Student: Which surface of the target, a DUF2255 family protein from Bacteroidota, does this 63-residue minibinder cover?

Target sequence: MNFPEEFYAHLATHNYTEIKGGTERDNFLEIWVVSVNNRVFARSWNKSARSWFTAFLEKGVGQLKYGEKVINVKGEKLDATAPIQKQINQAYLKRYNQKENIFYSEGITQPEYLDYTIEFFFGQVSQT

Starting binder: MTAEEIKEKFGLTEEQFREAERFVRRELRKKSYKLSRFIAFFARHGIDPRAISAMLSYLDDND

Folding the sequences together gives this model.
């Protein structure tokens, strides 16, 4: 199921999306999110070890926030060898190519971060 | 990673490491830290942005 069109518009026009992993009442964190062929991904900077990435590995669910809107998502770890990983790299480098961002785009597209990629899926209930 | 490993891998001076450590500790205490603040701080201080993940992990694991 596709995300709301306004979410894709948000990704195209805003650098930051907020994320909360699991169903606990932790505060939102600010991250980069990219899309490839309407599929939605983010990579963890590994420094968020208490973090949204680990929470998605354990719970499988969480929330994304953009502007005033909060959406429920499922998150699954993407295999480091998945062919789409190359397109995810390009999405980061193309979307975050501004002078102030390019070093971070180059950082998050290093090979080690292939193992820290989550794919998000819209419309899933967090309670199962 | 240890502090020494982080400084060596990312080319941080002792001063840069101490400044980054103080900044990251402060942000972690807020529990609602934002990537935009980390990018701005590291860029302003000329610190390799790839060190953000290592600094967060180092301090998150030790706090």
């Amino acid at each position: 199921m596709n995300f709301p069109e306004e979410f894709y518009a948000h990704l195209a026009t805003h650098n930051y999306t907020e994320i909360k992993g699991g169903t606990e009442r932790d505060n939102f964190l600010e991250i980069w999110v990219v899309s490839v062929n309407n599929r939605v991904f983010a990579r963890s900077w590994n420094k968020s070890a208490r973090s949204w990435f680990t929470a998605f590995l354990e719970k499988g669910v969480g929330q994304l926030k953009y502007g005033e809107k909060v959406i429920n998502v499922k998150g699954e770890k993407l295999d480091a060898t998945a062919p789409i990983q190359k397109q995810i790299n390009q999405a980061y480098l193309k979307r975050y190519n501004q002078k102030e961002n390019i070093f971070y785009s180059e950082g998050i597209t290093q090979p080690e971060y292939l193992d820290y990629t989550i794919e998000f899926f819209f419309g899933q209930v967090s309670q199962t | 990673m240890t502090a020494e490993e982080i400084k060596e891998k990312f080319g941080l001076t002792e001063e840069q490491f101490r400044e980054a450590e103080r900044f990251v500790r402060r942000e972690l205490r807020k529990k609602s830290y934002k990537l935009s603040r980390f990018i701005a701080f590291f860029a302003r201080h000329g610190i390799d942005p790839r060190a953000i993940s290592a600094m967060l992990s180092y301090l998150d694991d030790n706090d």

Tutor: The site spans a short strand, nearby loops and a helical stretch, mixing aromatic side chains with polar ones. All structures and binding effects here are predicted by a model, and none is an experimental finding.

Student: Each mutant is compared with the best design so far, the parent sequence. What does A43N do to the starting binder?

Tutor: Predicted binding is much stronger. The model cannot place the starting binder reliably, but the mutant docks, with N43 in its third helix hydrogen-bonding to the backbone of target E100. Alanine's methyl group cannot make that bond, so the amide may help fix the orientation. A43N is carried forward.

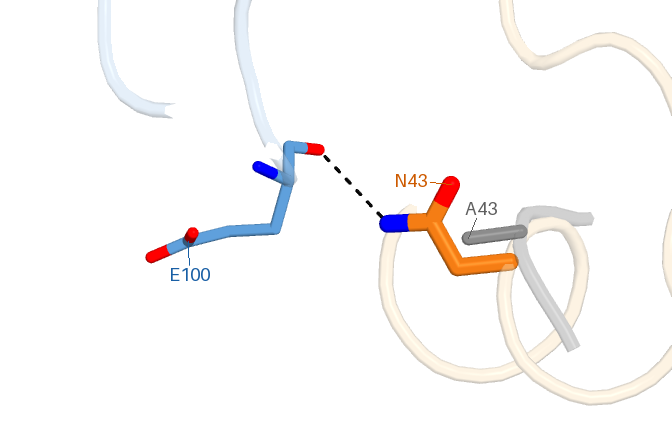
A43N beside target E100, with the old side chain gray, the new one orange and the target's residues blue. Each close-up shows one of several predicted models, with close polar atoms joined by dashes; a bond that most other predictions lack is treated as absent in the text.

Student: What about D60Y, in the binder's fourth helix?

Tutor: The predicted effect is strongly negative. D60 hydrogen-bonds to target N46 and S48 and rests against both, as well as target R50. Tyrosine only lies against S48. Binder L35 also loses contact with target I31, and binder S57 its bond to the target K47 backbone. A compact carboxylate seems better suited to this polar loop.

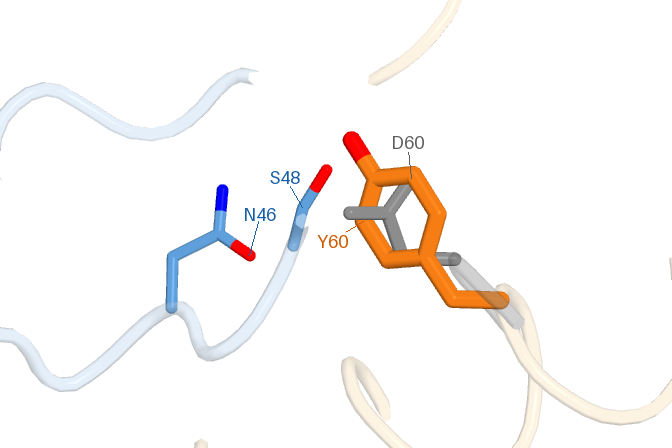
D60Y near target N46 and S48, with the old binder superimposed on the new pose.

Student: And R37D, in the third helix?

Tutor: Predicted binding is reduced. R37 only grazes target E30, and aspartate has no lasting contact. Lost contacts explain little here, though a negative charge near E30 could be repelled.

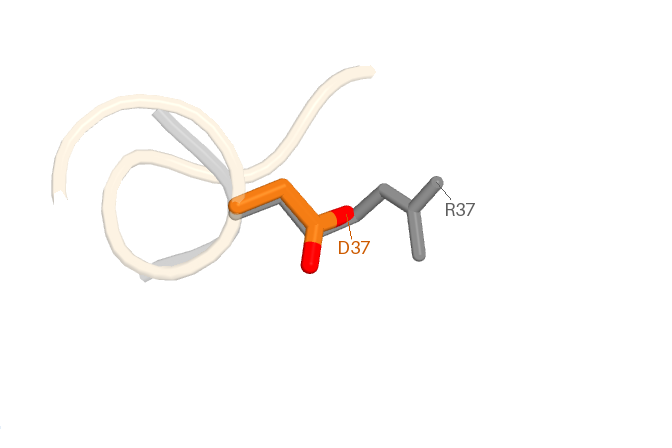
R37D, with no target residue near enough to be drawn.

Student: How does D60W fare?

Tutor: It is far less likely to bind, by the model. Tryptophan hydrogen-bonds to target S48 and still touches target R50, but no longer engages N46. Binder D61 slips off S48, while the binder K31 backbone gains a bond to target N27. Both aromatic replacements give up N46, which suggests that this contact matters.

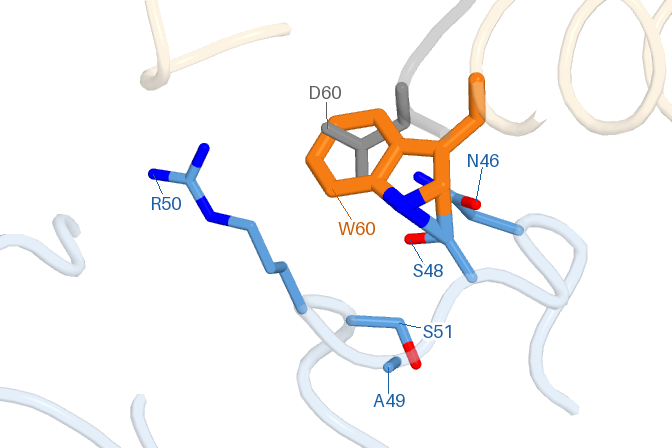
D60W with target N46, S48, A49, R50 and S51.

Student: What happens with I39V, in the third helix?

Tutor: Predicted binding is much weaker. I39 nestles against target W32 and Y104, whereas the valine mutant has no dependable placement. Valine is just one carbon smaller, so isoleucine's extra reach may be needed to meet both rings.

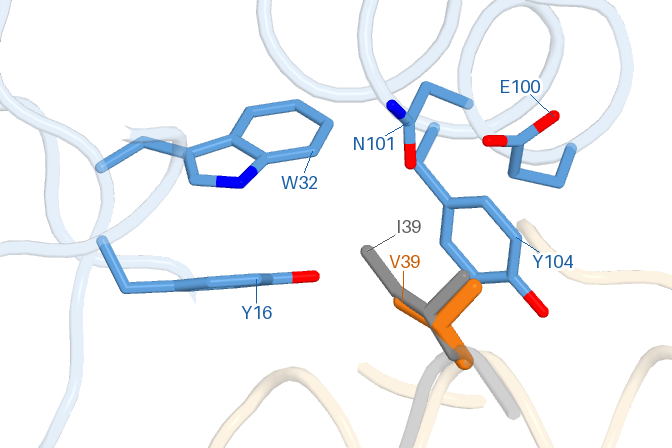
I39V among target Y16, W32, E100, N101 and Y104.

Student: And R50Y, in the binder's fourth helix?

Tutor: Predicted binding is greatly improved. The arginine lies against target F103 and forms a salt bridge with E106; tyrosine instead sits on target G107. Binder F42 and N43 now meet target Y104, N43 with a hydrogen bond, while binder L35 leaves it. Glycine offers room for a flat ring, which may let the binder settle better around Y104. R50Y joins A43N in the parent sequence.

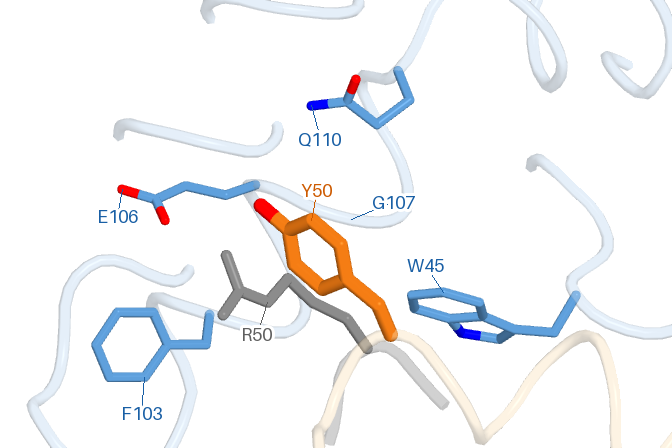
R50Y with target W45, F103, E106, G107 and Q110.

Student: What does Y33M do, in the loop before the third helix?

Tutor: It sharply weakens predicted binding. Both residues touch target L29 and pair their backbone with E30, but methionine lacks tyrosine's hydrogen bond to target N46. Binder D60 also stops packing against N46, and binder D61 loses a bond to the target A49 backbone. In this parent sequence, tyrosine may steady the contacts with that target loop.

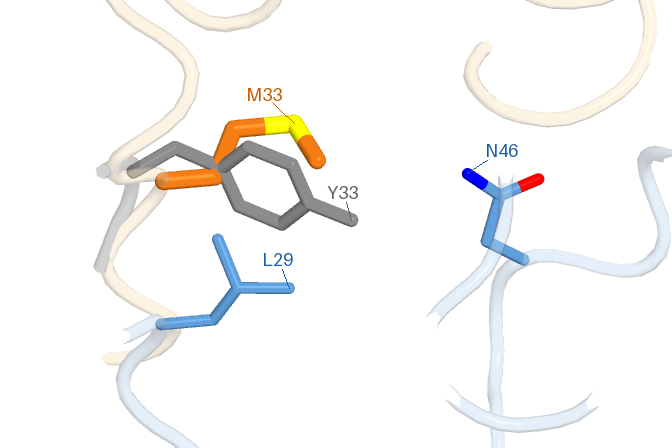
Y33M beside target L29 and N46.

Student: Suppose Y33M comes with K31G in the same loop and I52L in the fourth helix?

Tutor: The predicted effect is large and negative. In the parent sequence, K31 brushes target N27, F28 and L29, Y33 bonds to target N46, and I52 rests on target W45 and Y104. The mutant finds no convincing fit. Glycine could loosen the loop, but the three changes cannot be separated here.

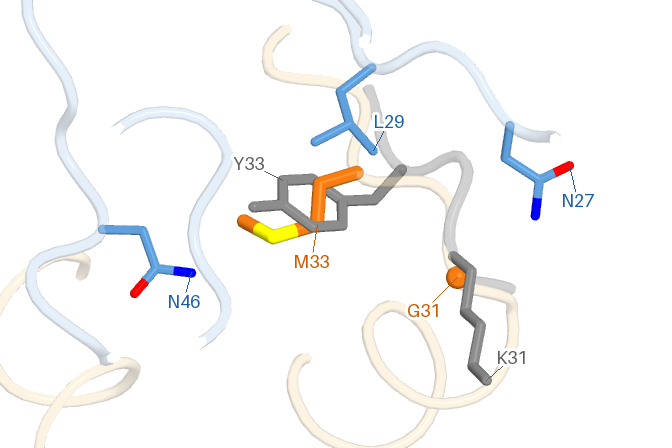
Y33M and K31G near target N27, L29 and N46.

Student: What about Y50R and I52L, with D63E at the binder's tail?

Tutor: Predicted binding is essentially unchanged, so the parent sequence stays. L52 keeps isoleucine's contacts with target W45 and Y104. E63 preserves aspartate's salt bridge to target R50 and adds packing there. The binder's own R50 makes no stable contact, where tyrosine meets target G107. Given the earlier gain from R50Y, the other changes may compensate, but the contacts do not settle this.

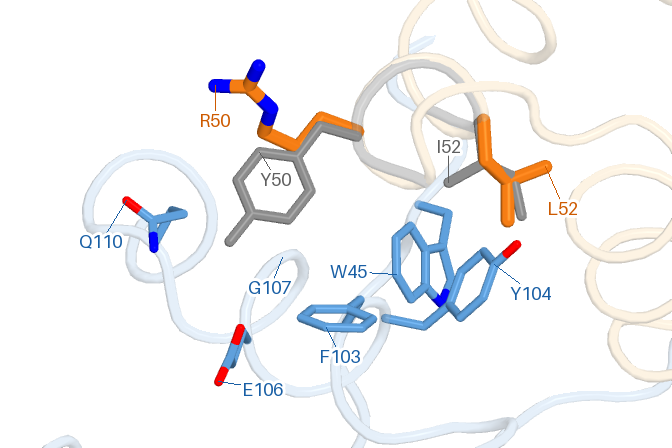
I52L and Y50R with target W45, F103, Y104, E106, G107 and Q110.

Student: How does S36D, early in the third helix, turn out?

Tutor: By the model, binding becomes much less likely. S36 sits against target Y16 and hydrogen-bonds to E30 through both backbone and side chain. With aspartate, no reliable complex emerges, plausibly because a negative charge replaces the hydroxyl right beside that glutamate.

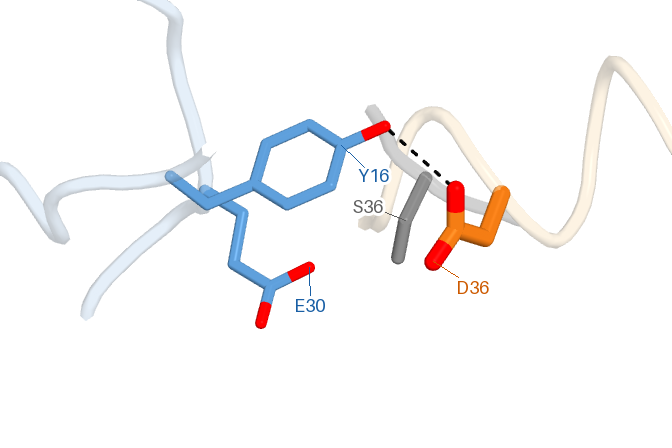
S36D next to target Y16 and E30.

Student: And L28F, in the second helix?

Tutor: Predicted binding falls steeply. L28 has no persistent target contact, yet the mutant cannot be docked with confidence. The interface offers no explanation; the larger ring might disturb the binder's own packing.

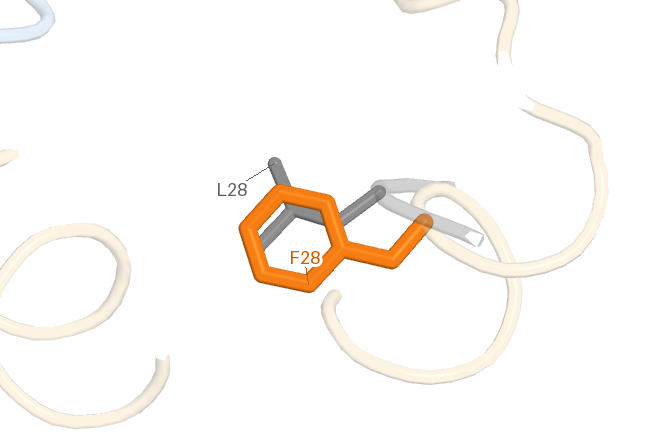
L28F, with no target residue close enough to show.

Student: What comes of P49M, in the fourth helix?

Tutor: Much weaker predicted binding. Proline lies against target F103 and Y104, and methionine trades F103 for W45. Binder Y50 gains target Q110 and Y113, but binder I52 loses W45, binder S53 stops packing against Y113, and binder S57 loses its bond to the W45 backbone. The longer side chain may push the helix out of position.

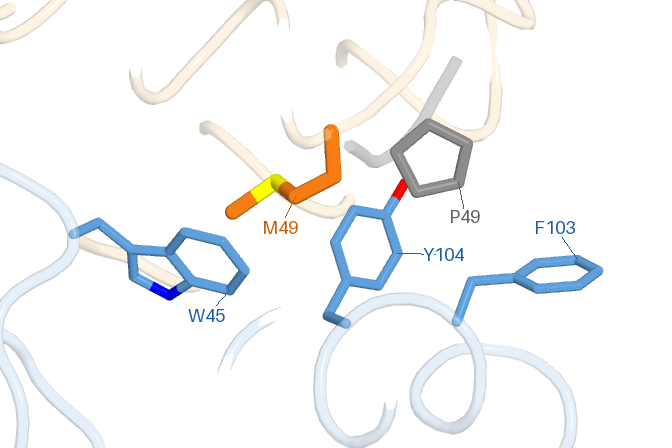
P49M with target W45, F103 and Y104.

Student: What if F10Y, in the first helix, is combined with I52L and S53G in the fourth?

Tutor: The predicted effect is positive. Neither residue at binder position 10 holds a target contact, and L52 meets target W45 and Y104 as isoleucine does. S53 hydrogen-bonds to target Y113 and the W45 backbone, while glycine merely skims them. Binder Y50 gains target Q110, and binder D61 loses its bond to target A49. Glycine might allow a closer approach, but no single change can take the credit. All three enter the parent sequence.

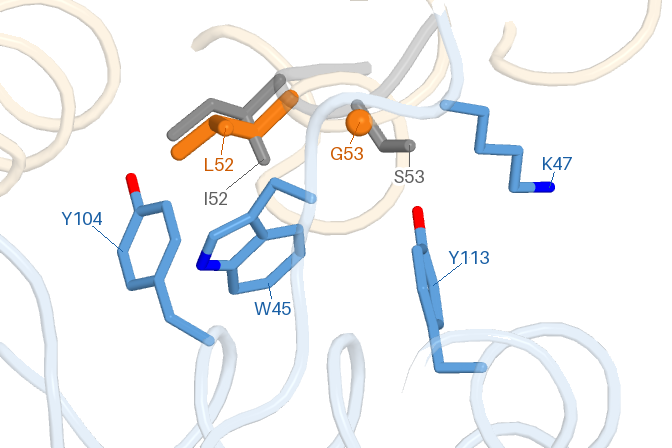
S53G and I52L near target W45, K47, Y104 and Y113.

Student: From there, what does L52M do?

Tutor: It leaves predicted binding about the same. Methionine covers target W45 and Y104 just as leucine does, and the binder N43 backbone gains a bond to Y104. The position appears to tolerate similarly sized hydrophobic side chains. The parent sequence keeps leucine.

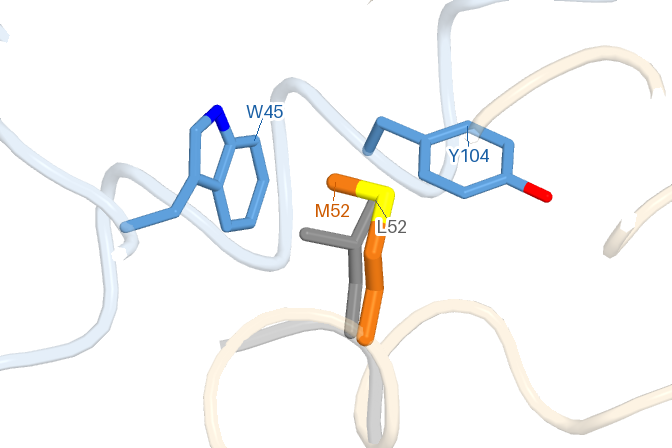
L52M against target W45 and Y104.

Student: And S32Y, in the loop before the third helix?

Tutor: This mutant is much less likely to bind, according to the model. Serine tucks against target N27, and with tyrosine the binder's placement becomes uncertain. There may be too little room for a ring.

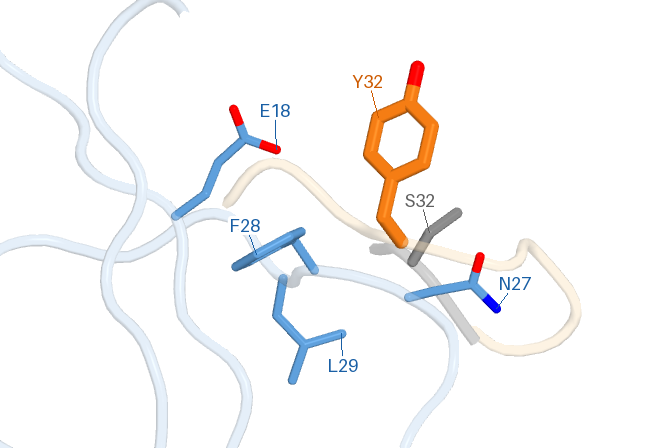
S32Y overlaid on the earlier design's pose, near target E18, N27, F28 and L29.

Student: What about L35W, at the start of the third helix?

Tutor: Predicted binding is greatly reduced. L35 fits among target Y16, I31, W32 and W45 while its backbone hydrogen-bonds to E30. The mutant has no trustworthy docking, probably because tryptophan overfills this hydrophobic pocket.

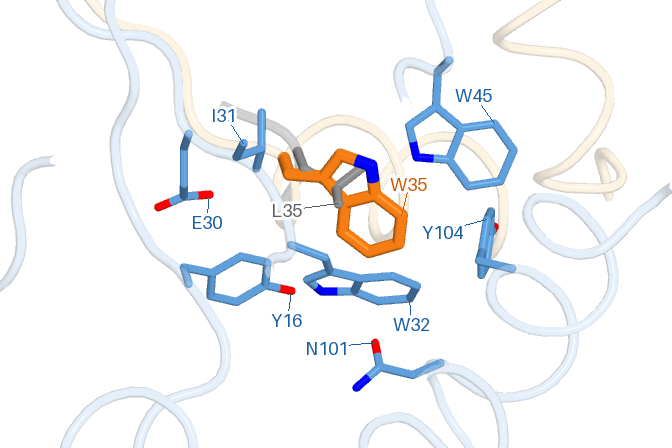
L35W overlaid on the earlier design's pose, among target residues including Y16, E30, I31, W32 and W45.

Student: And L35V?

Tutor: Again the predicted effect is strongly negative. Leucine's pocket contacts give way to an unresolved complex. Valine is shorter and branches nearer the backbone, so it may leave the pocket underfilled. Together, these two mutants suggest that shape matters as well as hydrophobicity.

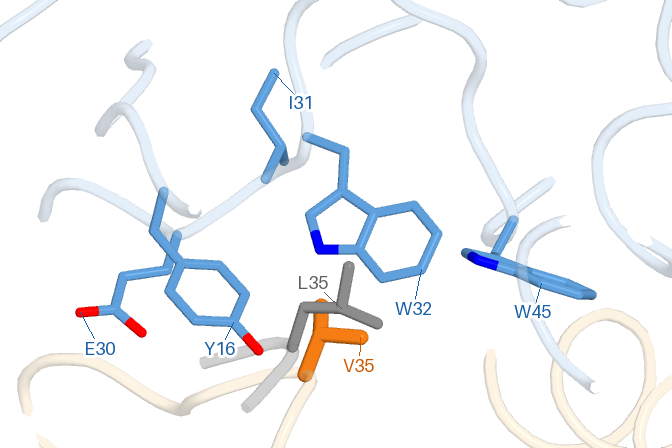
L35V with target Y16, E30, I31, W32 and W45.

Student: How do K9Y, F42M and Y50F, in the first, third and fourth helices, do together?

Tutor: They make predicted binding far weaker. K9 just reaches target E112, and tyrosine there holds no contact. M42 keeps phenylalanine's contact with target Y104 and adds W45. F50 retains target G107 and Q110 and adds Y113, but loses the packing and hydrogen bond that Y50 now makes with E106. Binder N43's side chain and L52 both let go of Y104, despite new contacts from binder Y33, L35 and F38. The losses at E106 and Y104 may dominate, though no one change is isolated.

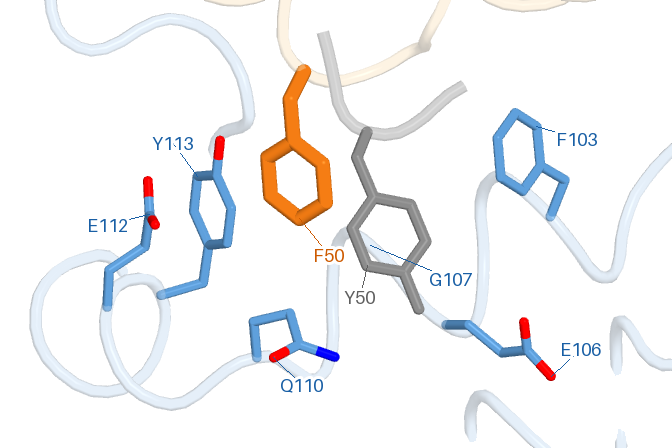
Y50F with target F103, E106, G107, Q110, E112 and Y113.

Student: What does Y33M do in the current parent sequence?

Tutor: Predicted binding is about level, and tyrosine stays. Either residue touches target L29 and pairs with the E30 backbone. Here Y33 has no hydrogen bond to target N46 to lose, which may be why the same change is costly earlier and neutral now.

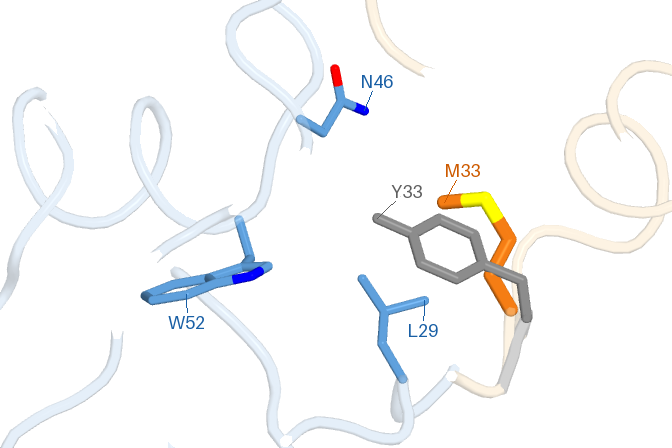
Y33M near target L29, N46 and W52.

Student: Which design is best overall?

Tutor: The one carrying F10Y, A43N, R50Y, I52L and S53G. Its predicted binding is far stronger than the starting binder's, and its interface is modelled with confidence.

Final binder: MTAEEIKEKYGLTEEQFREAERFVRRELRKKSYKLSRFIAFFNRHGIDPYALGAMLSYLDDND

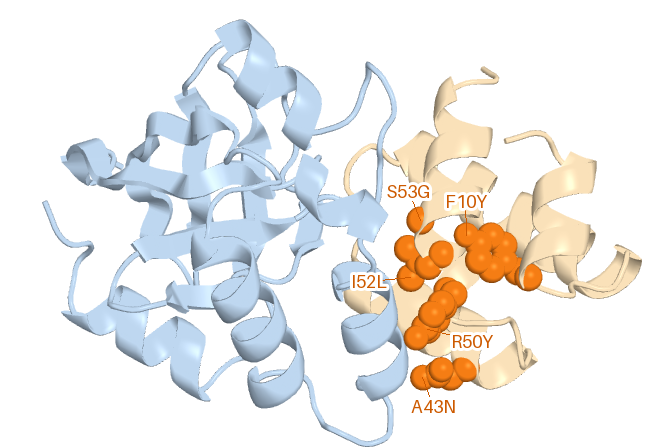
The final complex, with the target pale blue, the binder pale orange and side chains that differ from the start as orange spheres.

Student: So what does this target want from a binder?

Tutor: The predictions favor closely fitted hydrophobic side chains on the target's aromatic rings. Binder L35 fills the pocket of target Y16, I31, W32 and W45, while binder I39, F42, P49 and L52 surround target Y104, and binder L56 covers W45. Position 52 also accepts methionine, whereas 35, 39 and 49 tolerate none of the replacements tried.

Around that core, they favor compact polar residues: binder S36 for target E30, binder N43 for target E100 and Y104, binder S57 for the target W45 and K47 backbones, and binder D60 for target N46 and S48. The binder backbone at 33 and 35 pairs with E30, and tyrosine at binder position 50 suits the surface over target G107.

They argue against bulky rings at binder positions 28, 32, 35 and 60, shortening 35 or 39 to valine, and aspartate at 36 or 37, near the target's negatively charged E30.